Biochemist: How does a small protein grip a site made of an exposed strand edge, with backbone hydrogen bonds to satisfy, and helices that mix greasy side chains with lysines? That is the problem posed by this CorA family divalent cation transporter from Thermosipho africanus.

The target sequence is: MLNIENCYDDNEYNQELITWINVVGIHKEEIIEKIGKYFNLHSLTLEDILNIYQRSELEEFEDYIFIVLKDLKFEENGNLIDVNQISIVIKGNYIITFSEKIQTSLIILLNI

The starting minibinder, of 80 residues, is: GIMTLHYIRIRPDPDDPDSLIINQLELVIDEDEDGSTLTVRTRTLIYDEDTGDYEIIYAEEIIYDDDQPDERALNILLNQ

Predicted starting complex, target first:
Amino acid sequence: MLNIENCYDDNEYNQELITWINVVGIHKEEIIEKIGKYFNLHSLTLEDILNIYQRSELEEFEDYIFIVLKDLKFEENGNLIDVNQISIVIKGNYIITFSEKIQTSLIILLNI
Amino acid sequence: GIMTLHYIRIRPDPDDPDSLIINQLELVIDEDEDGSTLTVRTRTLIYDEDTGDYEIIYAEEIIYDDDQPDERALNILLNQ
Repeated sequence: MLNIENCYDDNEYNQELITWINVVGIHKEEIIEKIGKYFNLHSLTLEDILNIYQRSELEEFEDYIFIVLKDLKFEENGNLIDVNQISIVIKGNYIITFSEKIQTSLIILLNI
Repeated sequence: GIMTLHYIRIRPDPDDPDSLIINQLELVIDEDEDGSTLTVRTRTLIYDEDTGDYEIIYAEEIIYDDDQPDERALNILLNQ
């Protein structure tokens, strides 16, 4: 049995191209933990993803980068009205993002 | 509550390496006191070299009352 599909083995092509996984609604800790296990993320990274009061940070690990951003929304008078945490894991050809709320730019991309 | 998982992969078309195939998967887990649903949406965008436009192939499936919708969604996501 010659498997011509092995000539298109995703290991080489997929490692060269971007795969983006976006997780919205981080209240389901079991799902976040299973994703972390699949990608071999450190437990401290998972704790920071689940902690929506985590400060902004950038941490470099041997095989991935972890970034926490705070998206701040202000009224016209300058009062802070909303904070949305966005956690980002960059590992190999994967970009994995975690947030409680979907961003409008992601809705446009996913809907075309 | 609602949890949404999105997956987007961009790769060269194996039949035409100057063209791109964009695979999109959306998994929506909707659980409340009355039950659960898992909606699976797939979209494949194929760049058409002759017109410069994208061709879109779309599919949707809704799975009702799954006793482990989280596990099913993750299995679909991680087996892409």

Structural biologist: Every structure and effect here is predicted, and none rests on a binding measurement. The binder's first strand pairs with the target's strand from Ile18 to Val24, while its helix lies against target Ile31, Lys34, Ile35 and Tyr38. Each variant carries one replacement and is compared with the reference, the best design so far.

Biochemist: Binder Leu45, in the third strand, has no steady contact with the target. What's the predicted verdict on L45I?

Structural biologist: Unfavourable, with weaker binding. Ile45 makes no steady contact either, so the interface doesn't explain the loss.

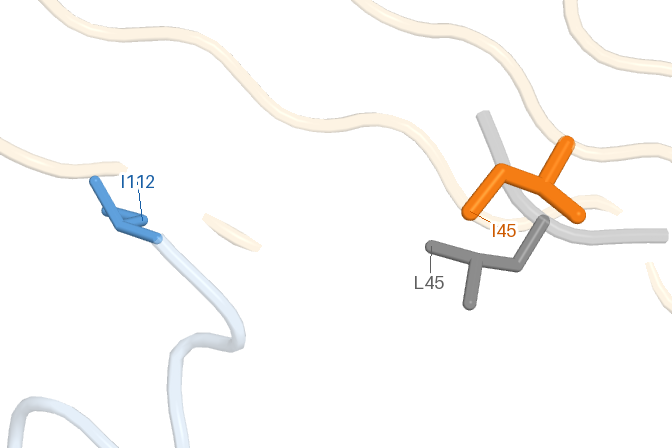
L45I near target Ile112, with the old side chain gray, the new one orange and target residues blue, as in all the close-ups. Throughout, dashed lines are the polar contacts of just the one model drawn; the text goes by what most predictions agree on, which may be fewer bonds.

Biochemist: Binder Arg9, in the first strand, only grazes target Ile18 and Thr19. Can the R9Q variant out-bind the reference?

Structural biologist: Yes, it's predicted to. Gln9 rests against target Leu17, and a shorter, uncharged side chain may settle more easily beside that hydrocarbon. R9Q joins the reference.

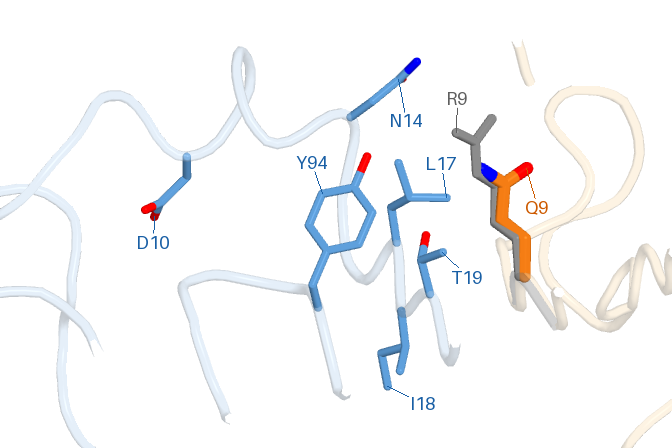
R9Q with target Leu17, Ile18, Thr19 and their neighbours.

Biochemist: Binder Ile8 makes a backbone hydrogen bond with target Trp20 and packs against Trp20 and Leu110. Say we engineer in I8P. Gain, loss, or no real change?

Structural biologist: A large predicted loss, and no pose can be assigned with confidence. Proline lacks an amide hydrogen and restricts the backbone, which probably breaks the strand pairing.

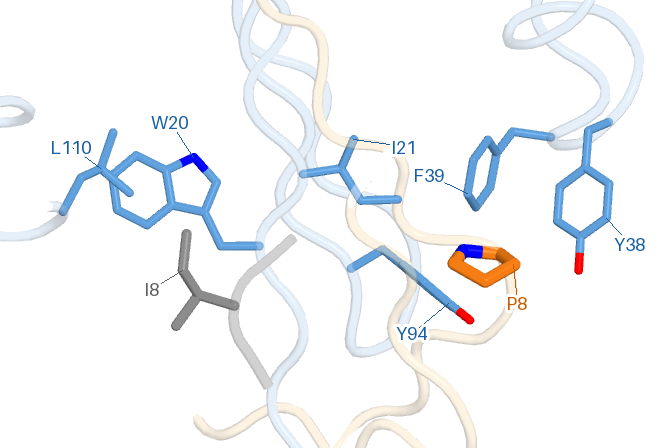
I8P laid onto the reference pose, near target Trp20 and Leu110.

Biochemist: Binder Leu5 sits against target Val23. Is L5Q a neutral change as far as binding goes?

Structural biologist: Yes, neutral in the prediction, but the binder docks differently, with Gln5 just brushing target Ile18. The tie therefore doesn't show that glutamine suits the original site. Leu5 stays.

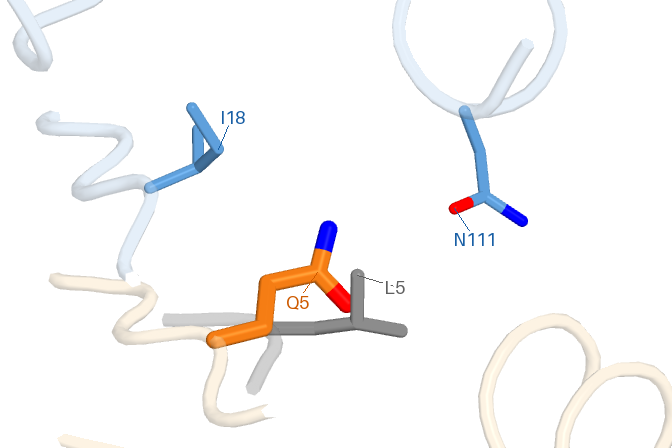
L5Q near target Ile18 and Asn111, with the old binder laid onto the variant's pose.

Biochemist: Is the L5D variant, changing that same leucine beside target Val23, going to bind worse?

Structural biologist: Yes, far worse by prediction, with no reliable pose. Unlike glutamine, aspartate brings a charge that is costly to bury, and it favours strands poorly. Either could contribute.

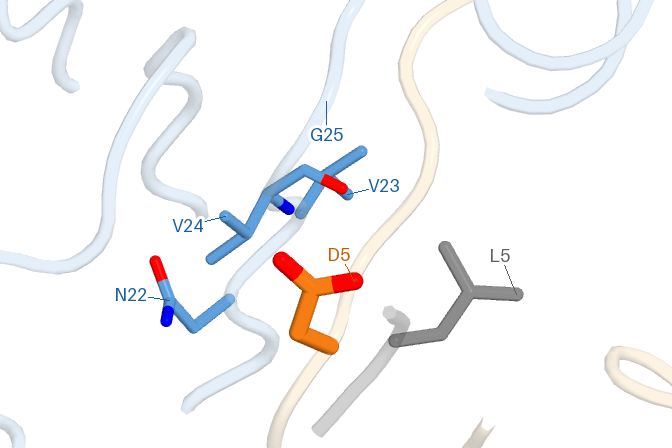
L5D laid onto the reference pose, beside target Asn22 to Gly25.

Biochemist: In the binder's helix, Asp70 touches target Lys28 and Ile31 and forms a salt bridge with the lysine. What's the verdict on D70W?

Structural biologist: Unfavourable: modelled binding weakens. Trp70 touches both residues, but the salt bridge goes, and binder Met3 loses target Ile31. The large ring may crowd the methionine.

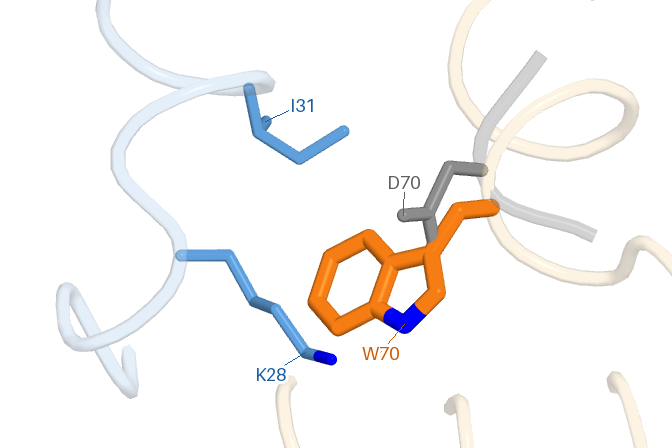
D70W with target Lys28 and Ile31.

Biochemist: That Met3, in the binder's first strand, lies against target Gly25, Lys28 and Ile31. Can M3L out-bind the reference?

Structural biologist: No, it's predicted to tie. The pose changes, putting Leu3 against target Glu16, so we can't assume leucine fills methionine's place. Met3 is kept.

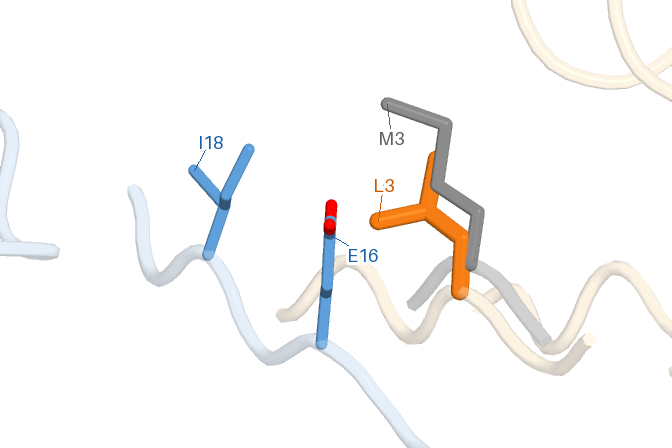
M3L near target Glu16 and Ile18, with the old binder laid onto the variant's pose.

Biochemist: Back to binder Asp70, with its salt bridge to target Lys28 and its contact with Ile31. Say we put in D70F. Gain, loss, or no real change?

Structural biologist: A computed loss. Phe70 keeps only target Ile31, and binder Met3 comes away from target Gly25 and Lys28. Both aromatic replacements disturb Met3, which suggests that space is limited.

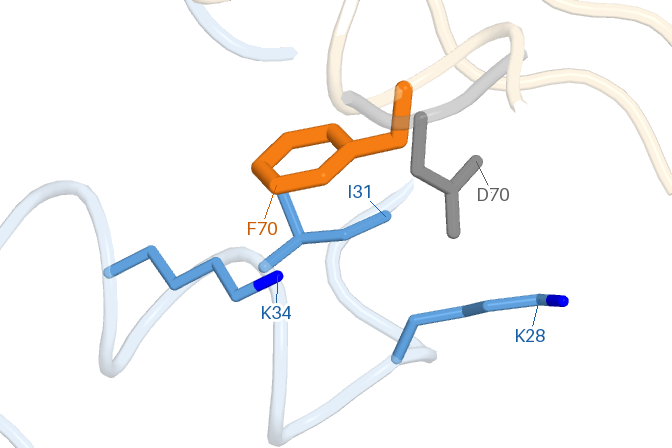
D70F with target Lys28, Ile31 and Lys34.

Biochemist: Binder Gln9 rests on target Leu17. Is Q9P neutral?

Structural biologist: Yes, predicted binding is about level. However, the binder takes another pose, with Pro9 only skimming target Asn22, so this is no evidence that the original pairing tolerates proline. Gln9 remains.

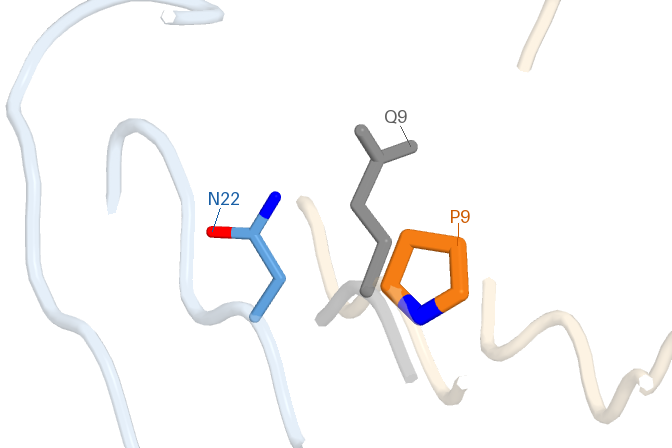
Q9P near target Asn22, with the old binder laid onto the variant's pose.

Biochemist: Leu74, on the binder's helix, nestles among target Ile31, Lys34 and Ile35. Is the L74H variant going to bind worse?

Structural biologist: Yes, it's expected to be much worse. The pose changes and His74 has no steady contact. A polar ring is probably a poor match for two isoleucines and the hydrocarbon stem of a lysine.

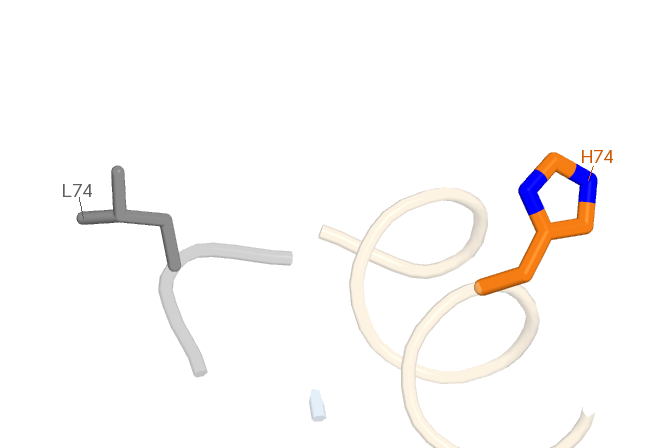
L74H with the old binder laid onto the variant's pose, and no target residue close enough to draw.

Biochemist: Gly1, at the binder's tip, makes only glancing contact with target His27. What's the verdict on G1S?

Structural biologist: Favourable: predicted binding improves. Ser1 packs against that histidine, plausibly because it offers a small side chain where glycine has none. G1S is carried forward alongside R9Q.

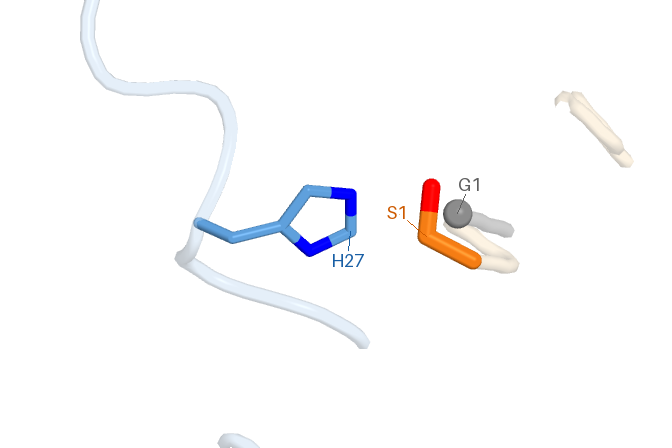
G1S with target His27.

Biochemist: Binder Thr4 shares a backbone hydrogen bond with target Val24. Can T4I out-bind the reference?

Structural biologist: No, the prediction is a tie. Ile4 keeps the bond. Both residues are beta-branched and suit strands, and the backbone seems to do the work here. Thr4 stays.

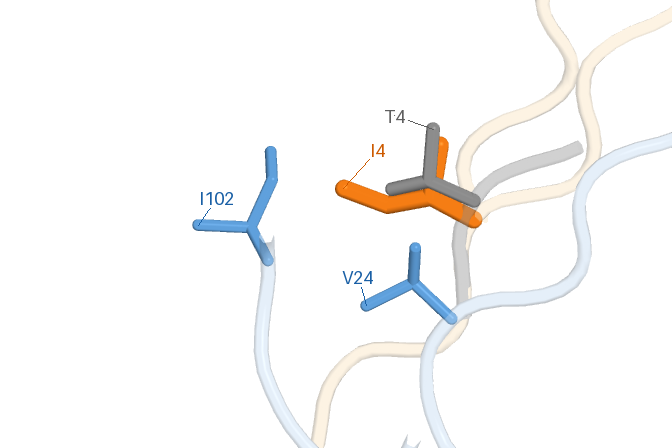
T4I with target Val24 and Ile102.

Biochemist: Binder Asp70 still touches target Ile31 and pairs with Lys28. Say we engineer in D70A. Gain, loss, or no real change?

Structural biologist: A predicted gain. Ala70 packs against target Ile31, and binder Gln9 picks up target Thr19. The salt bridge goes, so its loss alone can't explain the aromatic results. Alanine probably suits because it is small, nonpolar and comfortable in a helix. D70A enters the reference.

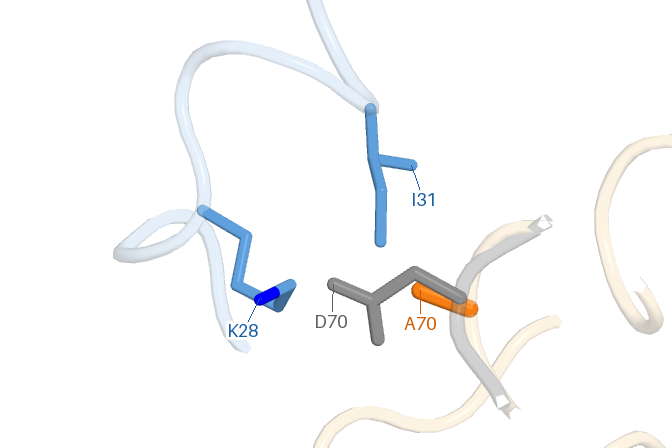
D70A with target Lys28 and Ile31.

Biochemist: Is M3R neutral, given that binder Met3 covers target Gly25, Lys28 and Ile31?

Structural biologist: Yes, neutral as modelled, though in a different pose, with Arg3 against target Glu16. As with leucine, the tie reflects another arrangement, and the reference keeps methionine.

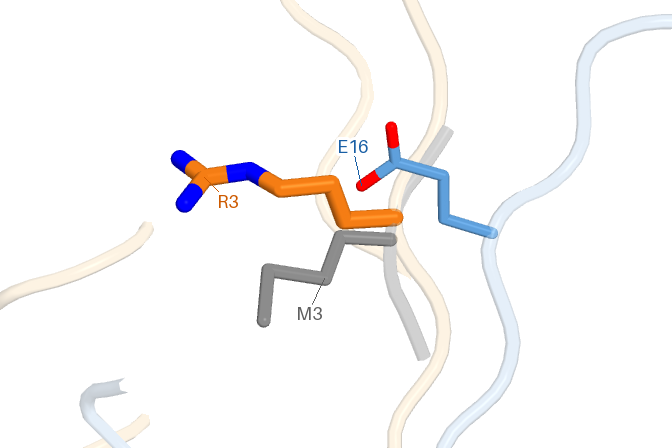
M3R near target Glu16, with the old binder laid onto the variant's pose.

Biochemist: And M3F, replacing the methionine over those same three target residues? Is that variant going to bind worse?

Structural biologist: Yes, the predicted drop is large. Yet Phe3 keeps all three contacts and adds target Val23, so the contacts alone don't account for it. Perhaps a rigid ring fits with strain where methionine can flex.

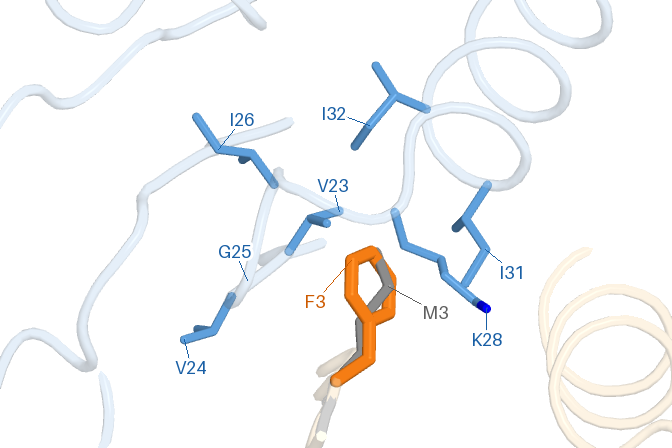
M3F with target Val23, Gly25, Lys28, Ile31 and their neighbours.

Biochemist: Binder Ala70 now lies against target Ile31. What's the verdict on A70P?

Structural biologist: Unfavourable, with weaker binding expected. Pro70 keeps that contact, but binder Glu71 comes close to target Glu30, bringing like charges together. Proline may shift the local helix geometry.

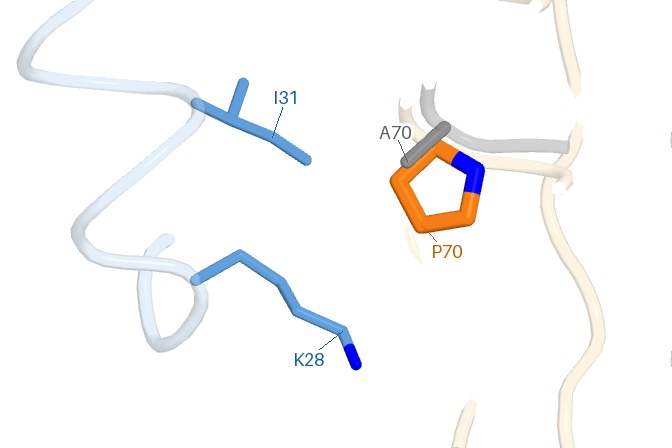
A70P with target Lys28 and Ile31.

Biochemist: In the reference, Arg43 of the binder's third strand only brushes target Leu110, Asn111 and Ile112. Can R43L out-bind it?

Structural biologist: No, it's predicted to fall far short. Leu43 packs against target Ile112, while binder Gln9 loses target Thr19. These small changes hardly explain so large a drop. Arginine may matter through its charge or by supporting the binder's fold.

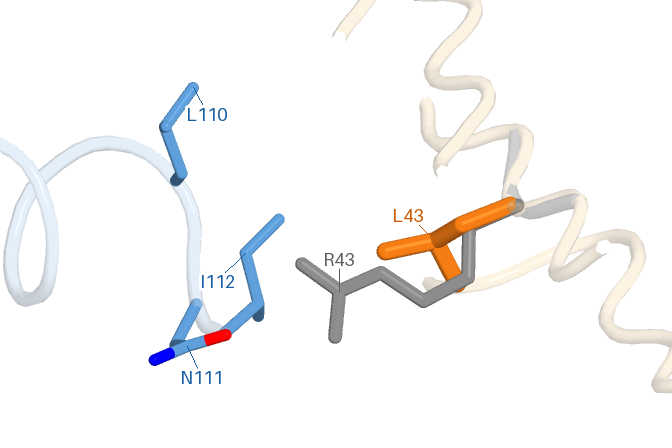
R43L with target Leu110, Asn111 and Ile112.

Biochemist: Binder Ile8 has its backbone bond to target Trp20 and its side chain against Trp20 and Leu110. Say we introduce I8Q. Gain, loss, or no real change?

Structural biologist: A loss in the prediction. Gln8 keeps the backbone bond and the Leu110 contact but stops packing on the tryptophan. Binder Tyr7 loses target Ile21, binder Gln9 loses target Thr19, and binder Glu71 approaches target Glu30. Taken with proline, this suggests the position needs both an intact backbone and a hydrophobic side chain.

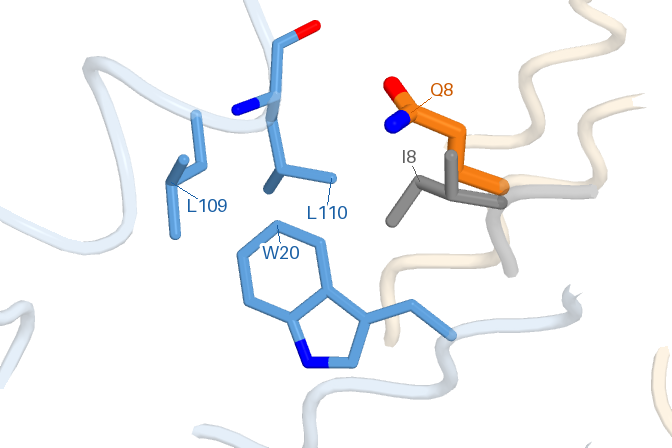
I8Q with target Trp20, Leu109 and Leu110.

Biochemist: Binder Glu31, in the second strand, lies against target Lys28 and forms a salt bridge with it. Is E31K neutral?

Structural biologist: No, it's predicted to be strongly detrimental. The pose changes, and the new lysine has no steady contact. Turning an attraction to target Lys28 into a repulsion is the likely cause.

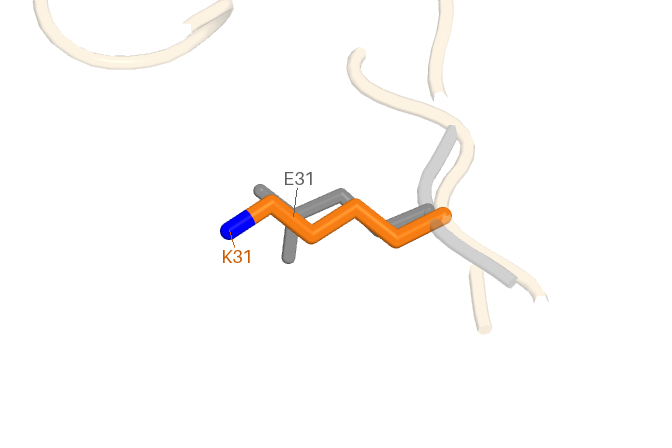
E31K with the old binder laid onto the variant's pose, and no target residue close enough to draw.

Biochemist: Which design comes out best overall?

Structural biologist: The one combining G1S, R9Q and D70A. Its modelled interface is confident, and it is predicted to bind far better than the starting design.

Its sequence is: SIMTLHYIQIRPDPDDPDSLIINQLELVIDEDEDGSTLTVRTRTLIYDEDTGDYEIIYAEEIIYDDDQPAERALNILLNQ

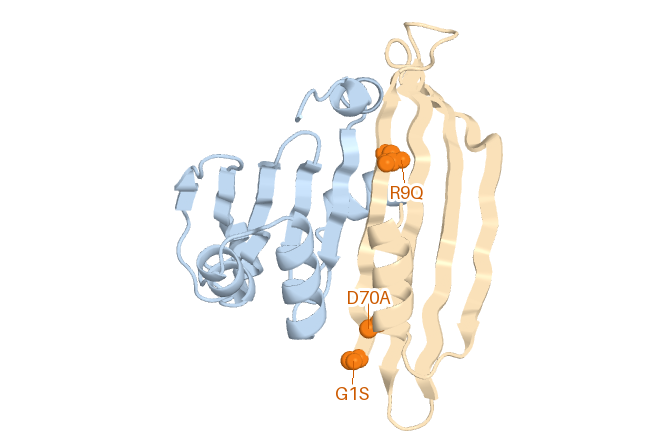
The final complex, with the target pale blue, the binder pale orange and the side chains that differ from the start as orange spheres.

Biochemist: So what does this target want from a binder?

Structural biologist: The predictions favour an unbroken edge strand, with binder positions 4, 6, 8 and 10 bonding through their backbones to target Val24, Asn22, Trp20 and Ile18. Position 4 accepts threonine or isoleucine. Hydrophobic side chains flank that pairing: binder Ile8 on target Trp20 and Leu110, Leu5 on target Val23, and flexible Met3 over target Gly25, Lys28 and Ile31. Serine at binder position 1 suits target His27, and glutamine at 9 suits target Leu17.

On the binder's helix, they favour small alanine at 70 and leucine at 74, both against target Ile31. Binder Leu77 and Leu78 extend that surface to target Ile21 and Tyr38, though neither is varied here. Keep binder Glu31 opposite target Lys28, and keep Arg43 and Leu45, even though their roles are unclear.

They argue against aromatic rings at binder positions 3 and 70, proline at 8 or 70, glutamine at 8, histidine at 74, aspartate at 5 and lysine at 31. And a replacement that ties only in another pose shouldn't be taken as a fit for this site.